# Designing a nanobody against terpredoxin

Terpredoxin is a small iron-sulfur electron carrier from Pseudomonas. The site considered here is an acidic patch formed by a helical stretch, the loop that follows it and a second loop nearer the C-terminus.

Target sequence: MPRVVFIDEQSGEYAVDAQDGQSLMEVATQNGVPGIVAECGGSCVCATCRIEIEDAWVEIVGEANPDENDLLQSTGEPMTAGTRLSCQVFIDPSMDGLIVRVPLPA

Starting nanobody: EVQLVESGGGLVQPGGSLRLSCAASGGTSKRYAMGWFRQAPGKEREFVAAISVRIGHTAYADSVKGRFTISADNSKNTAYLQMNSLKPEDTAVYYCAKKSYGNPYDWGQGTLVTVSS

Predicted structure:
């Protein structure tokens, strides 16, 4: 079971166990991580789904594919290489120890 | 189109060493990871190791930590798996994997590693 560390800038760290195949949104909401709420129901068009993958993990997680990039760009928020939609990142065994940052609300 | 070519498999005695190589070609992503999975007969494919090719961050399955070392040569788009202190339990087909986008992986054809006395 991969262990994921969510770092919420307001409320601190949440180290949780995940199952292979779960999305980061599912892992976060099932474990009460603040700042990742499923307000858009997984449609991935709201700021509450946006996360920042810690820089050391970006390549192991993989970049957003073109469709996800289009969605992220449509919000108008600044992006980095680690900017992902939490509903589009799926846990696999290579991600044990993954660090995810939950950005402050704009 | 991503193509992955593994090499370095073979037969080795317990306690021995092998070095696997995987050369990647194709693809357009500038940020990617490479790694290995393995599949023993009758078992599911399992993760072995991965490396972020540009920055060198690594991940290992618990079963291989301390015995296997993954490395990469970014100039050759090649990843290497140094396998030391091999055990019969390490016998499997080892598949090179590349991830440029989130799921799924691109896969190589596999190379057989047999650890037997």
């Amino acid at each position: 079971m991969p262990r994921v560390v969510f770092i919420d800038e307001q409320s601190g760290e949440y180290a949780v166990d995940a199952q292979d195949g779960q999305s980061l949104m599912e892992v976060a909401t099932q474990n009460g991580v603040p700042g990742i709420v499923a307000e858009c129901g997984g449609s991935c068009v709201c700021a509450t789904c946006r996360i920042e993958i810690e820089d050391a993990w970006v390549e192991i997680v993989g970049e957003a594919n073109p469709d996800e990039n289009d969605l992220l760009q449509s919000t108008g928020e600044p992006m980095t290489a680690g900017t992902r939609l939490s509903c589009q990142v799926f846990i696999d065994p290579s991600m044990d120890g993954l660090i995810v940052r939950v950005p402050l609300p704009a | 189109e991503v193509q992955l070519v593994e090499s370095g498999g073979g037969l080795v005695q317990p306690g021995g060493s092998l070095r696997l190589s995987c050369a990647a070609s194709g693809g357009t992503s500038k940020r990617y990871a490479m790694g290995w999975f393995r599949q023993a007969p009758g078992k599911e494919r399992e993760f072995v190791a991965a490396i972020s090719v540009r920055i060198g961050h690594t991940a290992y399955a618990d079963s291989v930590k301390g015995r296997f070392t993954i490395s990469a040569d970014n100039s050759k788009n090649t990843a290497y798996l140094q396998m030391n202190s091999l055990k019969p339990e390490d016998t499997a087909v080892y598949y090179c994997a590349k991830k440029s986008y989130g799921n799924p992986y691109d896969w190589g054809q596999g190379t057989l590693v047999t650890v037997s006395s």

All structures and outcomes below come from computational predictions judged at the interface, and none is measured. Residues are numbered sequentially along each chain, without an antibody numbering scheme.

In the starting model, the nanobody's CDR1 and CDR2 loops meet the target helix around E59. CDR3 reaches target E63, N65 and D92, while framework residue F47 rests against target P93 and S94. Each candidate edits the incumbent, the best nanobody so far, and is compared with it.

## Around the acidic helix

S52->K ranks far worse than the starting design. This CDR2 serine donates a hydrogen bond to target E59, and with lysine there is no reliable prediction of the complex. A positive charge looks a natural partner for glutamate, but lysine may be too long for a spot where serine already reaches.

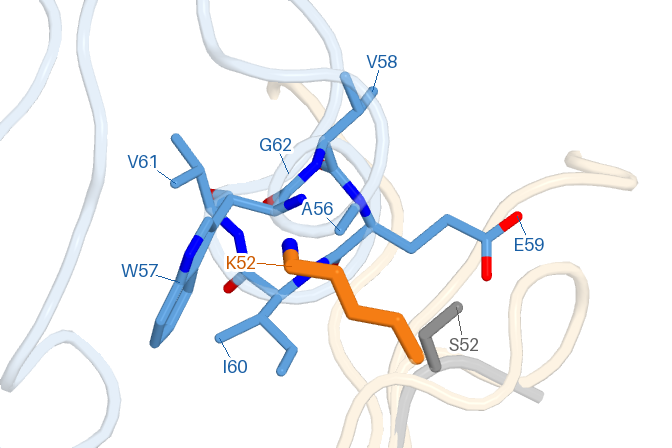
S52->K overlaid on the incumbent's pose, with the old side chain in gray, the new one in orange and target residues, including E59 and I60, in blue. These views use one predicted model apiece and draw its polar contacts as dashes; some don't hold up in repeat predictions, and the text doesn't count them.

Y32->L + Y101->K also ranks far worse. In the incumbent, Y32 in CDR1 only grazes target E59, while Y101 in CDR3 lies against target N65. The candidate cannot be placed with confidence. Losing aromatic packing could be the cause, though either edit might be responsible.

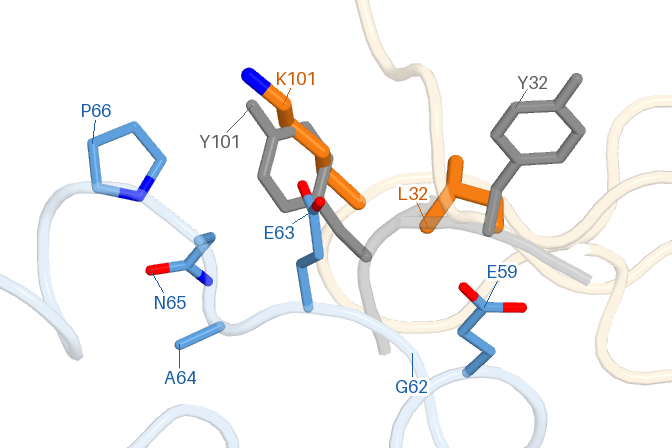
Y32->L + Y101->K, shown with target E59 and the loop from G62 to P66.

With R31->Y + K99->L, the ranking is again much worse. Binder R31 in CDR1 forms salt bridges with target D55 and E59. Binder K99 in CDR3 pairs with target D92 and hydrogen bonds to the backbone of I60. No dependable pose emerges, plausibly because both edits remove positive charges facing an acidic surface.

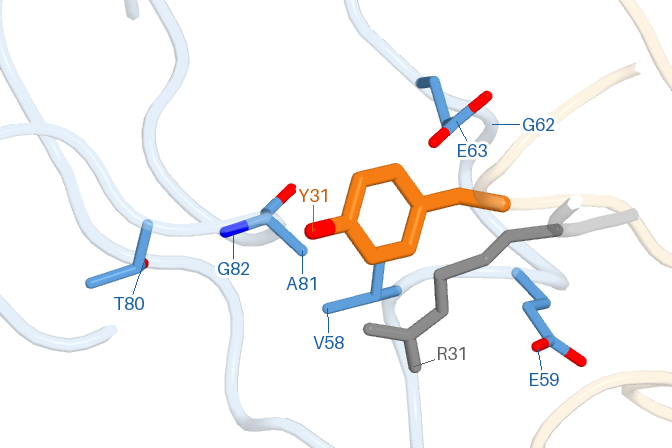
R31->Y overlaid on the incumbent's pose, near target V58, E59 and E63.

## CDR3 and the edge of CDR2

K99->R + S100->T ranks better and becomes the incumbent. Arginine keeps the lysine's contacts with target I60, G62 and D92. Where S100 hardly met the target, T100 makes a backbone-to-backbone hydrogen bond with E63. Elsewhere, binder R31 gains a salt bridge to target E63, and binder A59 settles against target W57. Branched threonine may favor an extended backbone suited to this pairing, but the gain cannot be assigned to either edit alone.

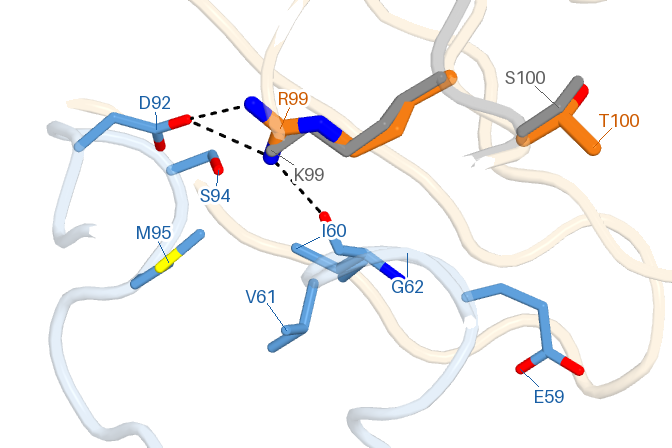
K99->R + S100->T, with target I60, G62 and D92.

G102->S + Y105->W ranks better still, and both edits carry forward. S102 retains glycine's backbone pairing with target E63, adds a backbone hydrogen bond to N65 and offers its hydroxyl to R84. At binder position 105, the incumbent's tyrosine hydrogen bonds to target S94, whereas tryptophan bonds to D92. The richer polar network probably explains the pair's advantage.

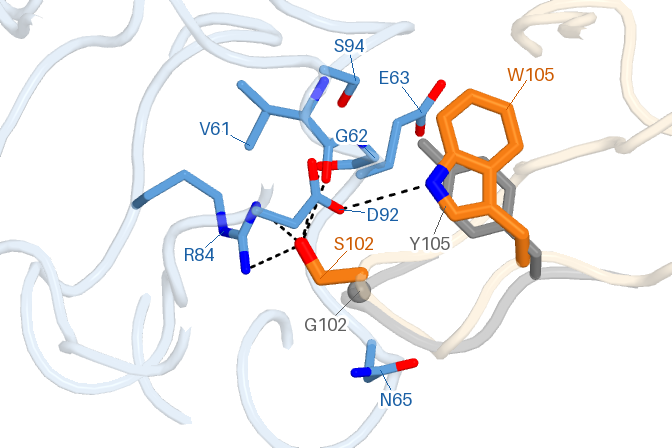
G102->S + Y105->W among target E63, N65, R84, D92 and S94.

Y32->D + I55->Q ranks far worse. Binder position 32 stays at the fringe of target E59. In CDR2, Q55 trades isoleucine's packing on target A56 for hydrogen bonds and packing with D55, while binder T100 loses its backbone bond to target E63. An aspartate near an acidic helix may be unfavorable, as may the lost nonpolar contact. New hydrogen bonds do not guarantee a better interface.

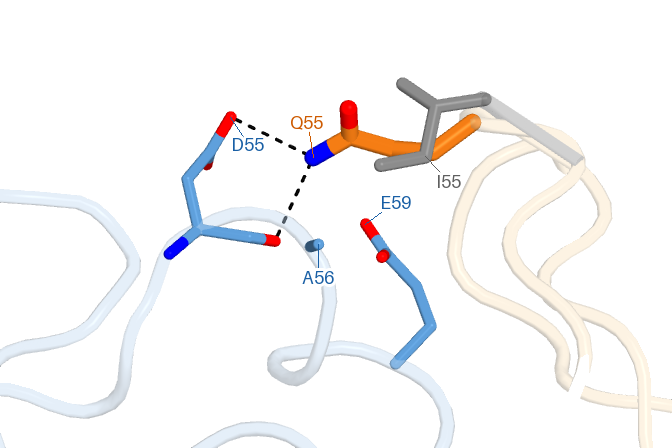
I55->Q beside target D55, A56 and E59.

On its own, W105->R ranks better and gives a new incumbent. Tryptophan offered target D92 a hydrogen bond, but arginine forms a salt bridge with it and also hydrogen bonds to S94. Nearby, binder R99 gains a bond to the backbone of target V61. This edit is isolated, so the credit is clear, and the likely reason is that a long, positive side chain can serve both the carboxylate and its polar neighbor.

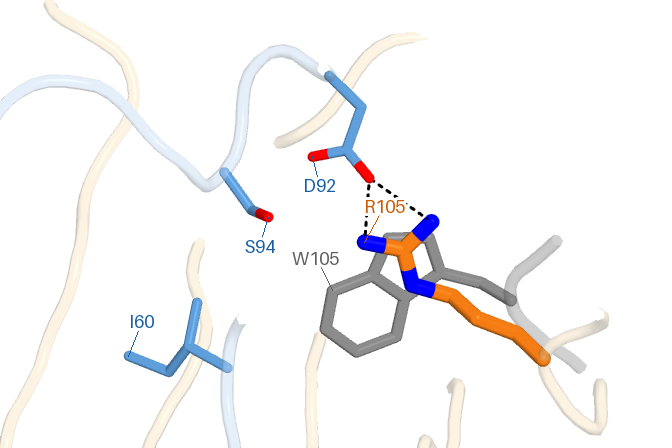
W105->R with target I60, D92 and S94.

## The base of CDR3

Y32->F + R99->G ranks much worse. The first edit removes just a hydroxyl from a peripheral residue. The second deletes the side chain linking the target's I60 and V61 backbone to D92, which makes it the likelier reason that the pose becomes uncertain, although the pair cannot prove it.

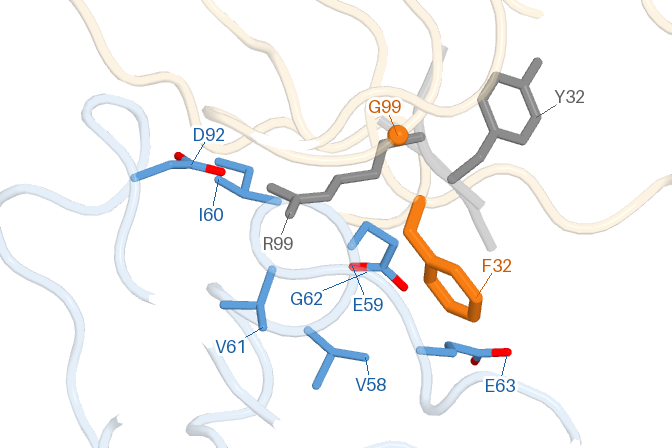
Y32->F + R99->G overlaid on the incumbent's pose, with target V58 through E63 and D92.

The single edit R99->N ranks far worse too, leaving no trustworthy model of the complex. Asparagine can donate hydrogen bonds, but it is short and neutral. It presumably cannot reach between the target's helix backbone and D92 as arginine does.

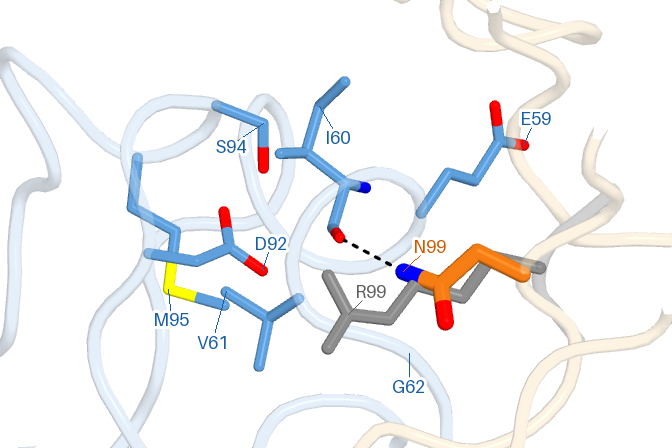
R99->N near target I60, V61, G62 and D92.

## Along the helix and the adjoining loop

For R54->Q + T100->Y, the ranking is far worse. In the incumbent, CDR2's R54 forms salt bridges with target D55 and E59, whereas Q54 makes only a backbone hydrogen bond to E59. Y100 preserves the backbone pairing with target E63 and adds packing there. The lost charge is the more obvious suspect, though a bulky ring at position 100 could contribute.

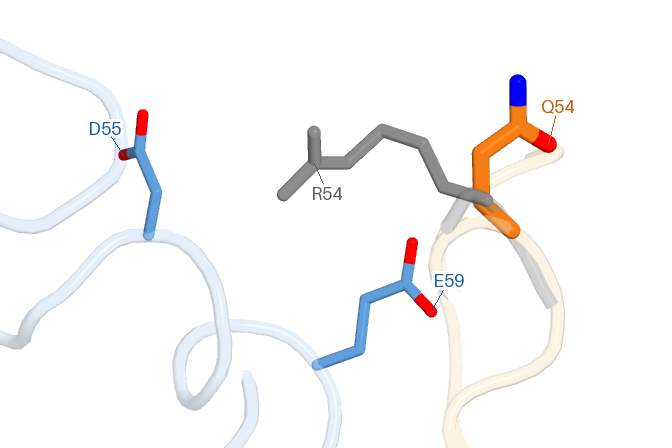
R54->Q next to target D55 and E59.

R31->S + S102->N ranks worse. Binder S31 still reaches target E59 and E63, but with hydrogen bonds in place of salt bridges. Binder N102 keeps a bond to the backbone of target V61 and contacts V89 and F90, giving up serine's bonds to G62, E63 and R84. Either the weaker charge pairing or the rearranged loop contacts could account for the drop.

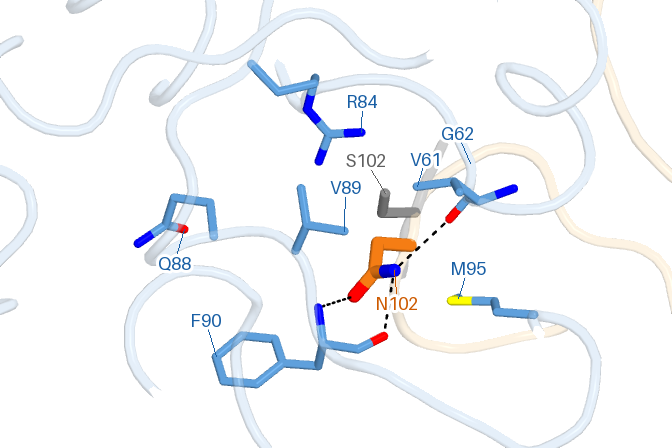
S102->N with target V61, G62, R84, V89 and F90.

T100->R + S102->G ranks far worse. R100 keeps the backbone bond to target E63 but gains no salt bridge. G102 only brushes the target, losing serine's hydrogen bonds, and binder R31 loses its salt bridge to target E63. Extra positive charge seems to offer little without a partner.

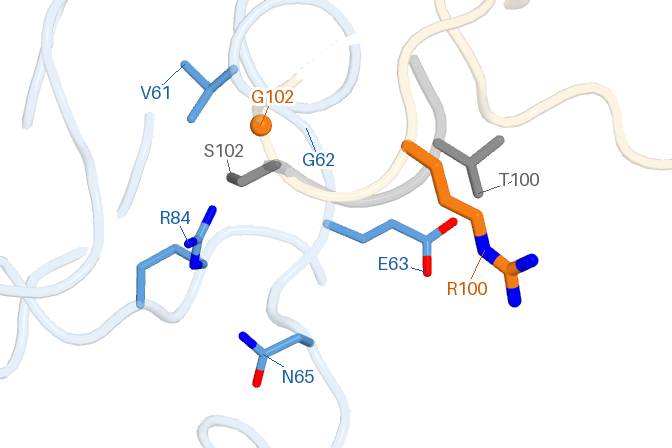
T100->R + S102->G beside target V61, G62, E63, N65 and R84.

A33->I + R54->Y likewise ranks much worse, with no convincing pose. The small A33 in CDR1 fits against target E59 and I60, where isoleucine may crowd the helix. Tyrosine at binder position 54 also cannot supply arginine's salt bridges.

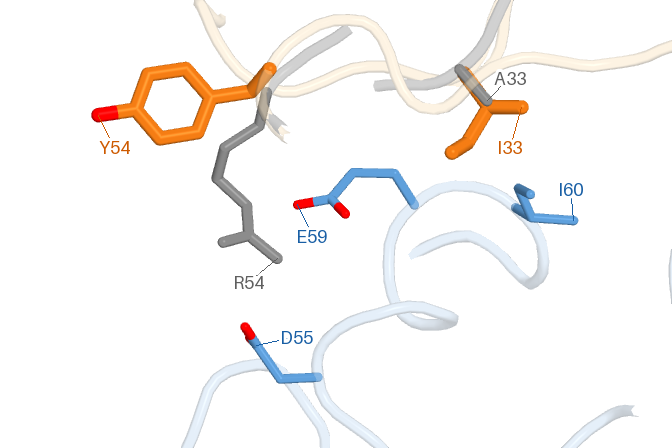
A33->I + R54->Y overlaid on the incumbent's pose, with target D55, E59 and I60.

S52->K + R54->K ranks far worse, and its placement is uncertain. Lysine preserves the charge that binder R54 presents to target D55 and E59, though with different geometry. Since S52->K alone was very costly in the starting design, replacing that serine and its bond to target E59 may be explanation enough.

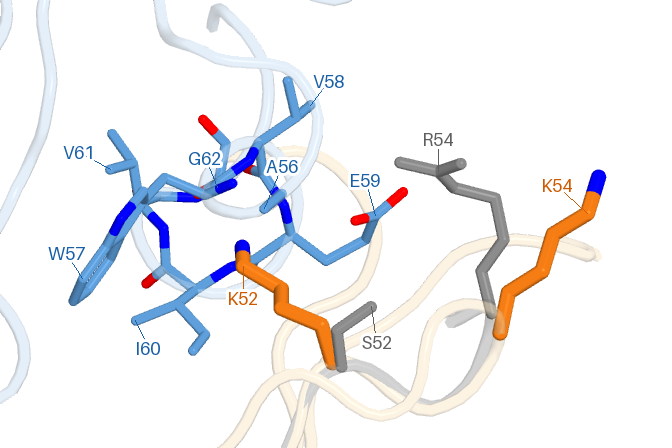
S52->K + R54->K overlaid on the incumbent's pose, along target A56 through G62.

## The center and rim of the site

R99->L, made alone, ranks far worse and yields no reliable pose. Leucine has bulk, but its side chain can neither pair with target D92 nor donate hydrogen bonds to the I60 and V61 backbone. Together with the asparagine result, this suggests that the position needs both reach and positive charge, which lysine and arginine share.

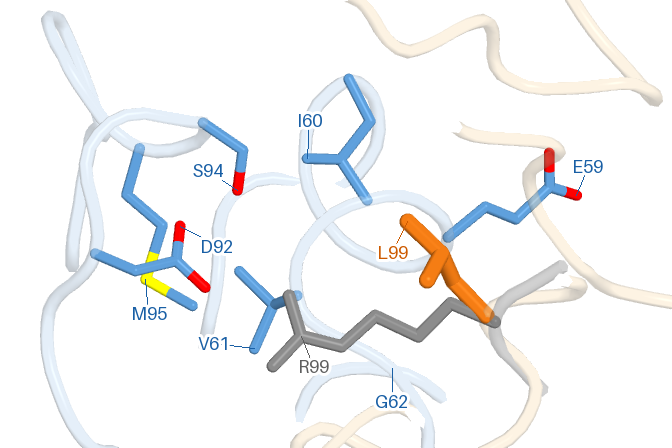
R99->L near target I60, V61, G62 and D92.

I55->L ranks about the same, so the incumbent keeps isoleucine. Leucine leans on target D55 instead of A56, and binder H57 loses its contact with target I60. This edge of the interface appears to tolerate a similar nonpolar side chain.

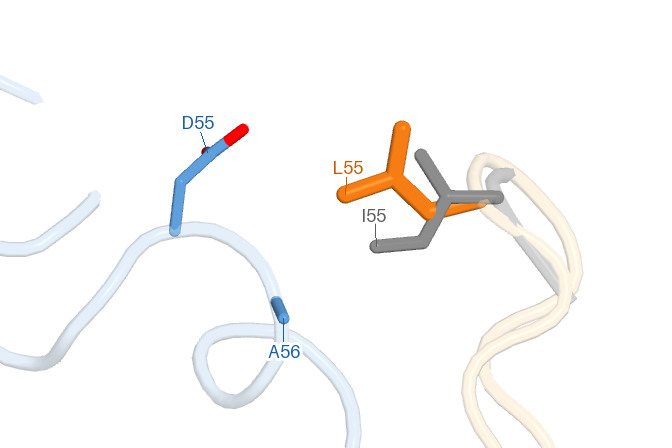
I55->L beside target D55 and A56.

T58->I + Y101->I ranks much worse. T58 in CDR2 scarcely contacts target I60, while the ring of binder Y101 covers target N65 and P66. The candidate has no dependable pose, so its contacts cannot explain the result. Both candidates that replace Y101 fare badly, which hints that the ring matters, but each carries another edit.

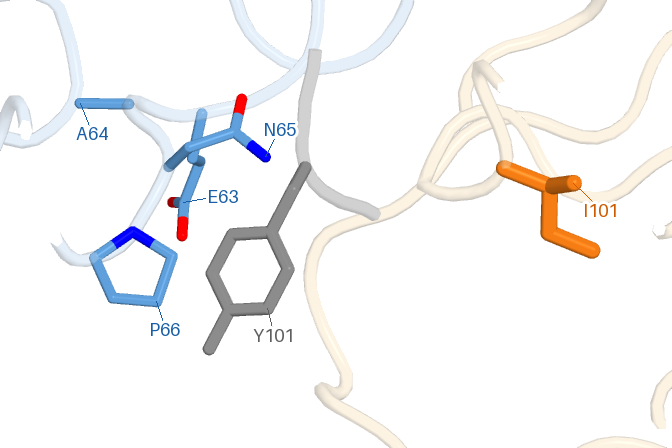
Y101->I overlaid on the incumbent's pose, with target E63, A64, N65 and P66.

## What terpredoxin wants from a binder

The best design carries K99->R + S100->T + G102->S + Y105->R, all in CDR3. It ranks far better than the start, and its interface is predicted with confidence.

Final sequence: EVQLVESGGGLVQPGGSLRLSCAASGGTSKRYAMGWFRQAPGKEREFVAAISVRIGHTAYADSVKGRFTISADNSKNTAYLQMNSLKPEDTAVYYCAKRTYSNPRDWGQGTLVTVSS

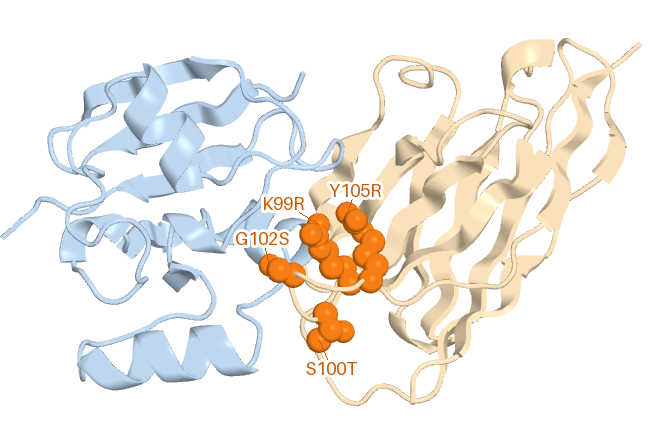
The whole final complex, with terpredoxin in pale blue, the nanobody in pale orange and side chains that differ from the start as orange spheres.

The predictions favor positive side chains placed where they can reach the target's carboxylates. The clearest cases are binder positions 99 and 105, where arginines pair with target D92 and R99 also bonds to the helix backbone. Binder R31 and R54 serve the cluster of target D55, E59 and E63, although their support comes only from paired edits.

Around these charges, the models favor small residues against the helix (binder A33 and S52) and compact polar ones along the adjoining loop (binder T100 and S102). They retain binder Y101 over target N65 and P66, and accept isoleucine or leucine at binder position 55.

The predictions argue most directly against a neutral residue at binder position 99 and a lysine at 52. More tentatively, they disfavor removing the other interface arginines, enlarging binder A33, replacing the Y101 ring or adding an acid beside target E59.